Engineer: How does a nanobody grip a helical surface where oily side chains lie between charged ones, and a glycine leaves the backbone exposed? The target is a helix-turn-helix domain-containing protein from Clostridium.

Target sequence: MSKVLFLRRGYAIPQELVADKLGISRKTLRKKEKGEGDFTKSEMIAYTDILKNYDPELTVDEIFFN

Starting nanobody: QVQLVESGGGPVEAGGSLRLSCAASGRVDSNYAFAWFRQAPGKEREFLSVLLWDDGTTSIADSVKGRFTMSRDPAKITVYLQMNGLKPEDTAVYYCAATRIRYIQNFWSASSYVDWGQGTQVTVSS

A model of the two together, with the target as the first chain:
């Protein structure tokens, strides 16, 4: 279970919104959130920007690299 | 507001296992998050794990990943912390906490949680 999946579900952010912002399908997003594929650097940055609307102190390292 | 009662703590030998329980009373719905923290003597409370009540989604602190697992039983309105491979440094008072998700900014911070149990002592002998 990835930290990014936990946060998306915790903030109740729709998969479709995230998938659109990252430029990937909902199916691809589900796989990457489960750890069945890697996020690209640009995807990590975009995802983090979405999450910063809820916690402005979040960083790419904290979410994706711990 | 939710009342929380932890149980399952006690003495255990190094390498052993314990399962902590946290029974919740009051109205618990899909908008709740539950967390486990611990506090060793002279230290600050340490985040261990968090669970979203709605679907049981969890996140575990890196320091205990692979050894500790959080879960729930929706029928008993109870969350659990399964602790394996216990070490003397795991000796602490373990706390269950809960709050409504709408009010959370930081899921890992003790200050985000409104309702707390009394704590249960875990003592790991070498």

Analyst: In the starting model, binder CDR2 residues V50, L52, T57 and S59 gather around target F6, and binder D55 forms a salt bridge with target R9. CDR3 covers target K3, F6, L7, G10 and Y11. Every structure here is a prediction, and each effect on binding comes from a calculation rather than a measurement. Each variant is compared with the template, the best design so far.

Engineer: What does Q105N do in the binder's CDR3?

Analyst: Predicted binding is essentially unchanged, so the template stays. The shorter asparagine loses glutamine's contact with target D55 but keeps the backbone hydrogen bond to target Y11, suggesting that the lost contact contributes little.

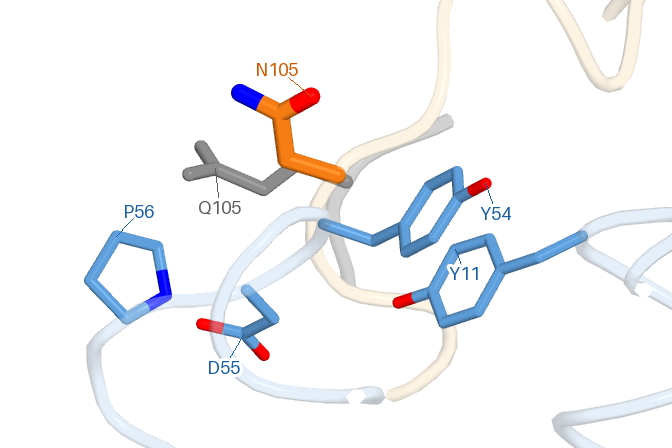
Q105N beside target Y11, Y54, D55 and P56, with the old side chain gray, the new one orange and target residues blue. Here and below, any dashes link polar atoms that lie close in one sampled model; the discussion ignores those that don't recur across predictions.

Engineer: And F107M, in the same loop?

Analyst: The modelled interaction gets weaker. F107 lies against target F6, L7, G10 and Y11, whereas the methionine variant cannot be placed reliably. Methionine is also hydrophobic, but a flexible chain may be a poor substitute for a flat ring among aromatic neighbors.

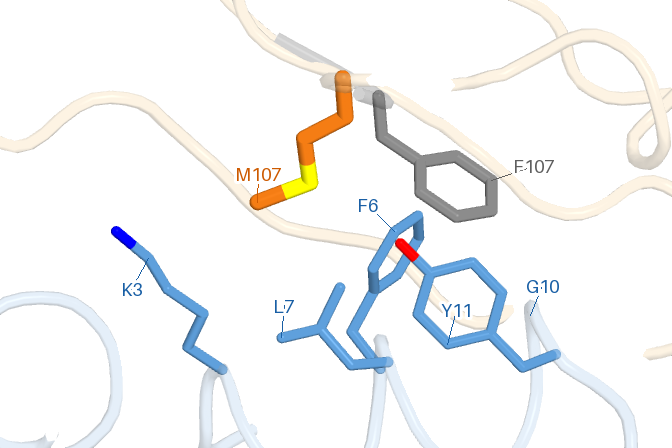
F107M laid onto the template's pose, with target K3, F6, L7, G10 and Y11.

Engineer: What about W108N next door?

Analyst: That variant is a poorer predicted binder. W108 rests against target K3 and L7, and with asparagine the binding arrangement becomes uncertain. A small amide probably cannot cover the leucine and the lysine's hydrocarbon stem as a ring does.

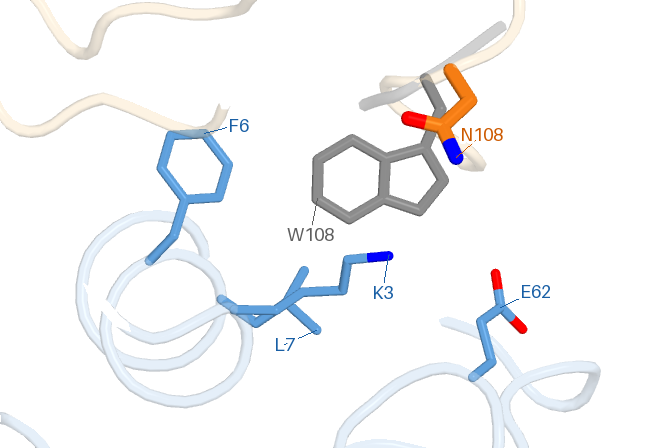
W108N superimposed on the template's pose, near target K3, F6, L7 and E62.

Engineer: How does V28I, in CDR1, fare?

Analyst: It leaves predicted binding about the same and is not kept. Neither valine nor isoleucine makes a consistent contact with the target, so the extra carbon appears to have nothing to engage.

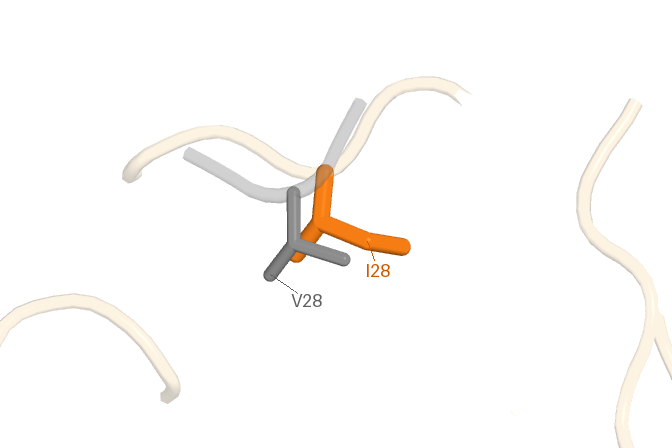
V28I, with no target residue near enough to be drawn.

Engineer: What happens with L52Y in CDR2?

Analyst: Predicted binding is reduced. L52 nestles against target F6, R9 and G10, but the tyrosine variant has no dependable placement. Glycine can leave a shallow hollow on a helix, and leucine may fit this one better than a long ring tipped with a hydroxyl.

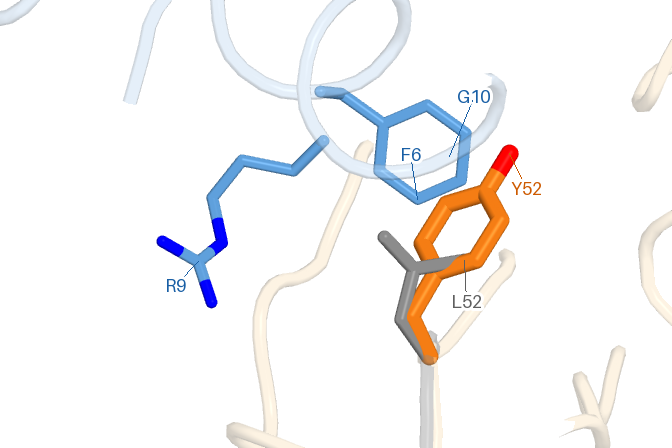
L52Y laid onto the template's pose, beside target F6, R9 and G10.

Engineer: And L52W?

Analyst: It is predicted to bind more weakly. Tryptophan offers more hydrophobic surface, yet no trustworthy arrangement replaces leucine's contacts with target F6, R9 and G10. The fused rings may be too bulky.

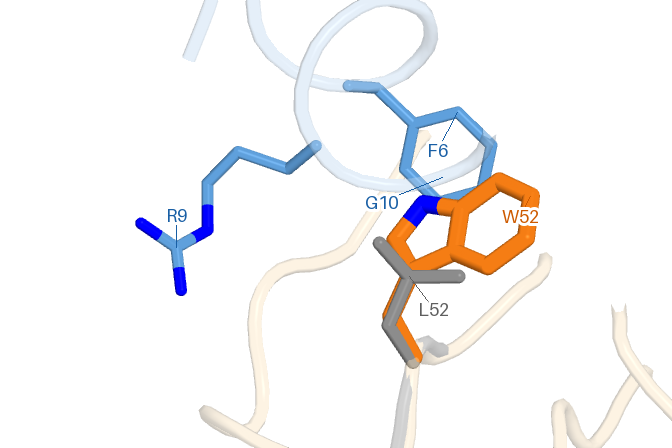
L52W overlaid on the template's pose, with target F6, R9 and G10.

Engineer: What does L52F give?

Analyst: Another poorer predicted binder, so leucine stays. Again it is unclear how the variant would sit against target F6, R9 and G10. Since phenylalanine has no hydroxyl, the likelier problem shared by these aromatics is their size and rigid shape.

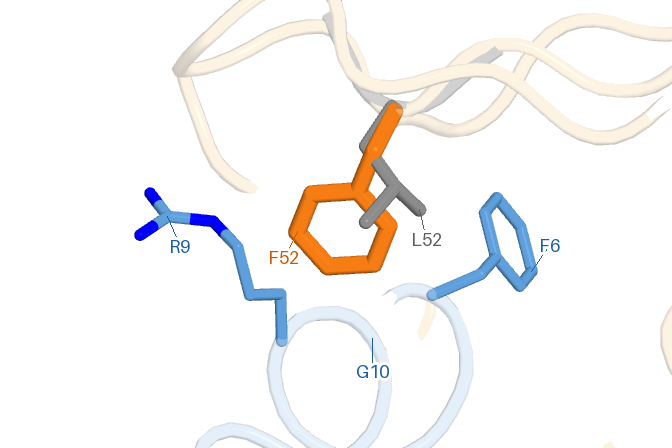
L52F placed in the template's pose, next to target F6, R9 and G10.

Engineer: Back in CDR3, what about I101R?

Analyst: The modelled interaction gets stronger, and this variant becomes the template. Isoleucine only grazes target G10, while arginine brushes both R9 and G10. A polar side chain may suit the edge of the interface, but such faint contacts do not explain the gain.

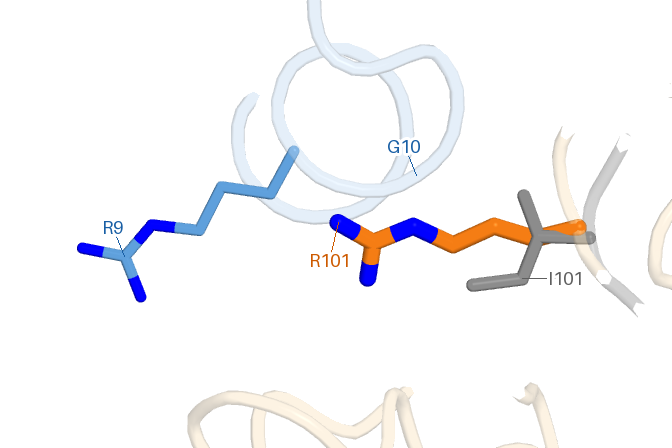
I101R beside target R9 and G10.

Engineer: With R101 in place, how does L52V do?

Analyst: Predicted binding is sharply reduced. Leucine's fit against target F6, R9 and G10 gives way to an uncertain pose. Valine is shorter and branches closer to the backbone, so it may fail to reach. Together with the aromatics, this suggests that hydrophobicity alone is insufficient here.

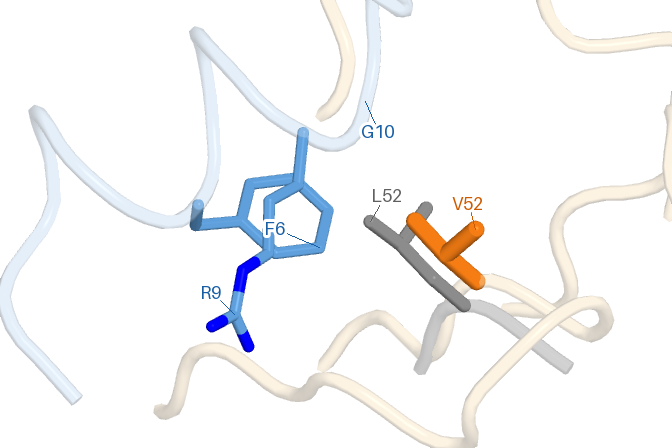
L52V with target F6, R9 and G10.

Engineer: What is the effect of I104L in CDR3?

Analyst: The variant is predicted to bind far more weakly. I104 has only a glancing contact with target Y11, yet its isomer leaves the complex without a reliable pose. That contact cannot account for the loss, though isoleucine's branching might help shape the loop.

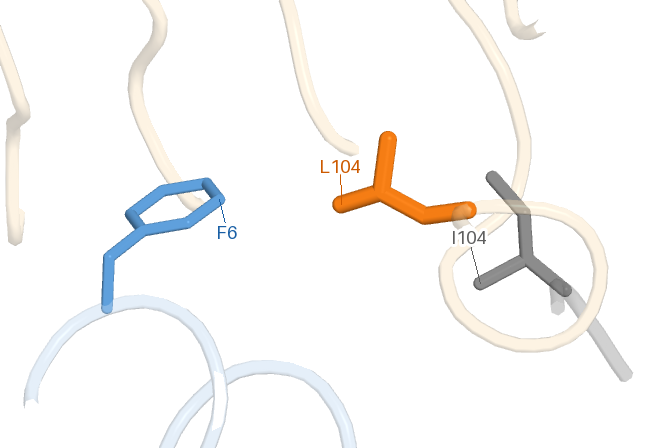
I104L with target F6.

Engineer: And N106F, further along that loop?

Analyst: It makes a much poorer predicted binder. N106 merely skims target D55, and the phenylalanine variant cannot be positioned with confidence. An oily ring may be unwelcome near that carboxylate, or asparagine may support the loop's turn. The contacts do not settle it.

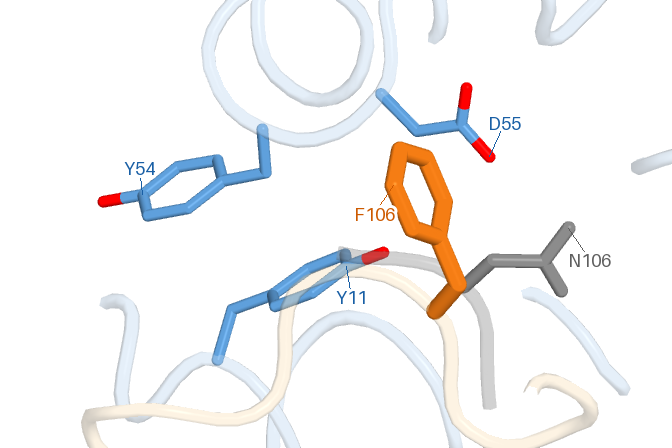
N106F near target Y11, Y54 and D55.

Engineer: How about Q105Y?

Analyst: The modelled interaction gets weaker, so glutamine remains. Tyrosine preserves the backbone hydrogen bond to target Y11 and adds a contact with target Y54. Nothing in those contacts explains the decline, and touching more of the target evidently need not help.

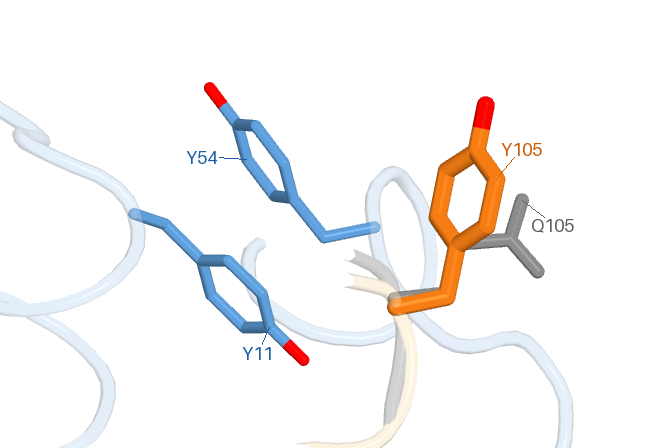
Q105Y beside target Y11 and Y54.

Engineer: What does L52Y do now that the template carries R101?

Analyst: Predicted binding is greatly reduced. As before, leucine's contacts with target F6, R9 and G10 are exchanged for an unreliable placement. The edit in CDR3 does not appear to make CDR2 any more tolerant of this ring.

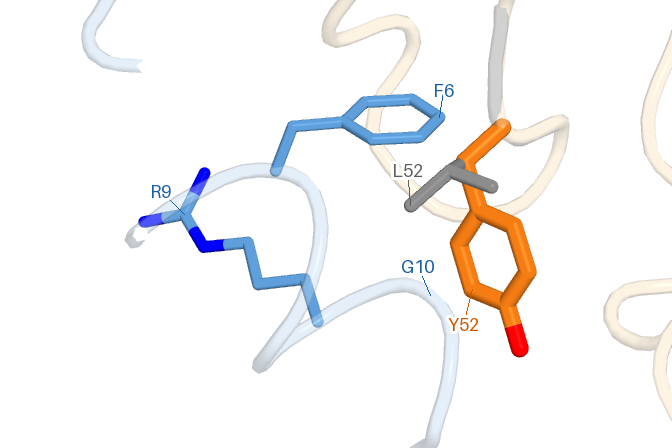
L52Y laid onto the pose of the R101 template, with target F6, R9 and G10.

Engineer: And R101Q?

Analyst: Predicted binding holds about level, and the template keeps arginine. Where arginine lightly touches target R9 and G10, glutamine hydrogen-bonds to the backbone of both and rests against G10. A neutral residue doing as well suggests that the earlier gain does not require positive charge.

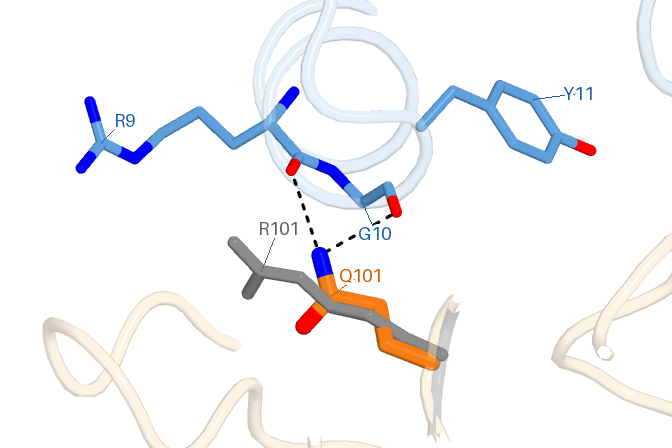
R101Q near target R9, G10 and Y11.

Engineer: What comes of W108F?

Analyst: This variant is predicted to bind more tightly and becomes the template. Phenylalanine meets target K3, F6 and L7, just as tryptophan does in the preceding template. Given the loss with asparagine, the patch seems to favor a hydrophobic ring, with the smaller one perhaps fitting more comfortably.

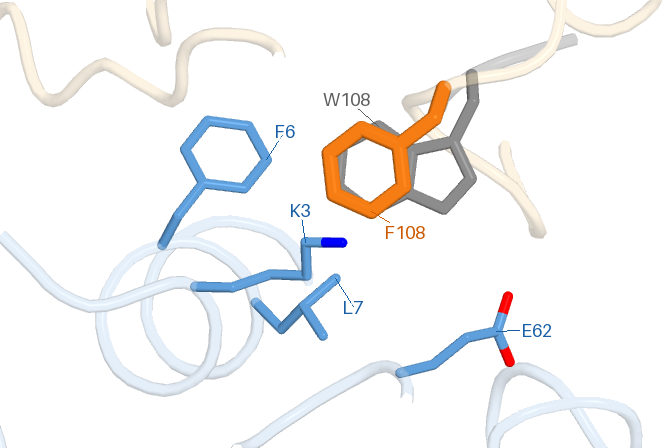
W108F beside target K3, F6, L7 and E62.

Engineer: What about T99A, near the start of CDR3?

Analyst: Predicted binding is improved, and the edit joins the template. Neither threonine nor alanine holds a lasting target contact, but binder R101 gains a hydrogen bond to the backbone of target R9. The effect is plausibly indirect, with the smaller residue letting the loop settle differently.

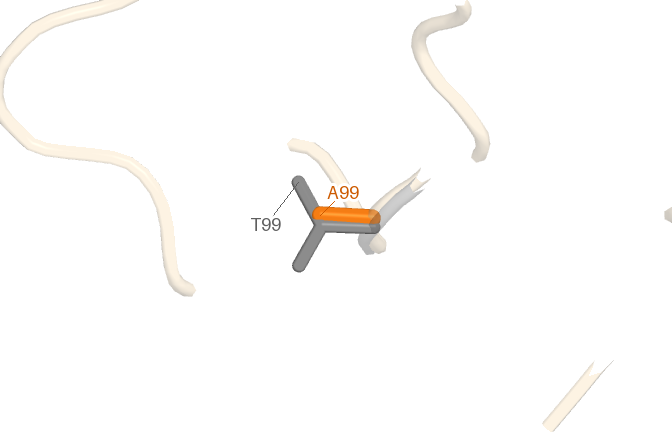
T99A, with no target residue close enough to appear.

Engineer: How does Q105D compare with that template?

Analyst: It is a poorer predicted binder. The backbone hydrogen bond to target Y11 survives, while the contact with target D55 disappears. Asparagine loses that contact without penalty on the starting design, so repulsion between the two aspartates is the more likely cause.

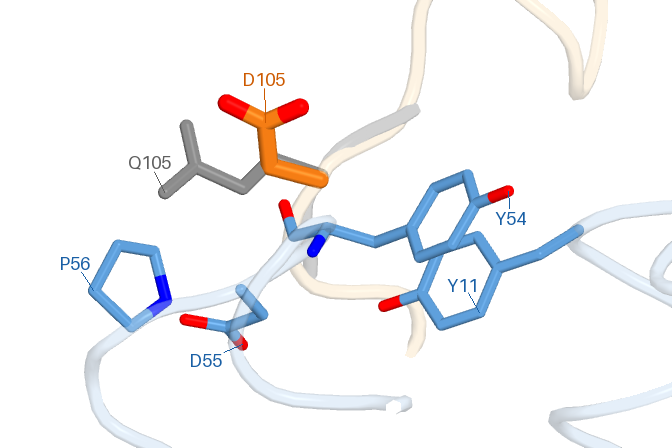
Q105D with target Y11, Y54, D55 and P56.

Engineer: And L52Q in CDR2?

Analyst: The modelled interaction gets much weaker, and leucine is retained. No credible pose shows glutamine taking over the contacts with target F6, R9 and G10. It is roughly leucine's size, but its amide would probably be costly to bury without hydrogen-bond partners.

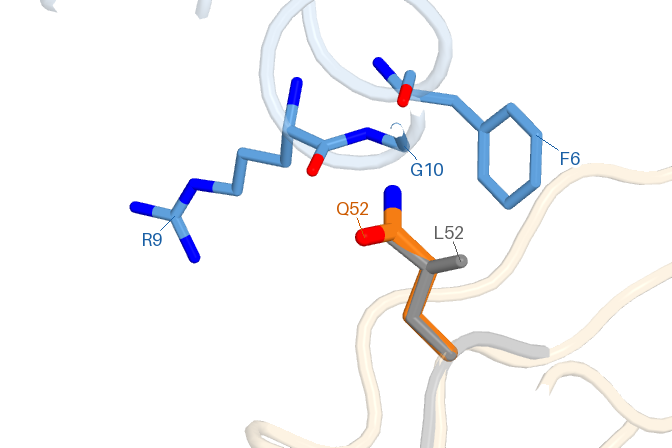
L52Q overlaid on the template's pose, beside target F6, R9 and G10.

Engineer: Which design is best overall?

Analyst: The one carrying I101R, W108F and T99A. It is a far better predicted binder than the start, although confidence in its modelled interface is only moderate.

Final sequence: QVQLVESGGGPVEAGGSLRLSCAASGRVDSNYAFAWFRQAPGKEREFLSVLLWDDGTTSIADSVKGRFTMSRDPAKITVYLQMNGLKPEDTAVYYCAAARRRYIQNFFSASSYVDWGQGTQVTVSS

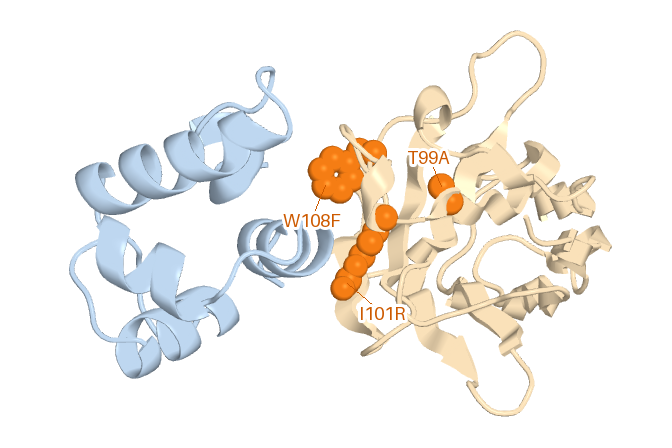
The whole final complex, with the target pale blue, the binder pale orange and the side chains changed by T99A, I101R and W108F as orange spheres.

Engineer: So what does this target want from a binder?

Analyst: The predictions favor closely fitted hydrophobic side chains along the target helix: binder L52 against F6, R9 and G10, binder F107 against F6, G10 and Y11, and binder F108 against K3, F6 and L7. Binder V50, T57 and S59 also surround target F6, while binder D55 and T57 make polar contacts with target R9, though no variant tests those positions.

At the edge, they favor a long polar residue at binder position 101, arginine or glutamine, that can reach the target's backbone. Position 105 suits a neutral amide, and alanine is preferred to threonine at 99. They argue against aromatic, shorter or polar replacements for L52, methionine at 107, asparagine at 108, and aspartate or tyrosine at 105. They also favor keeping binder I104 and N106, where the edits tried greatly reduce predicted binding even though the original residues scarcely meet the target.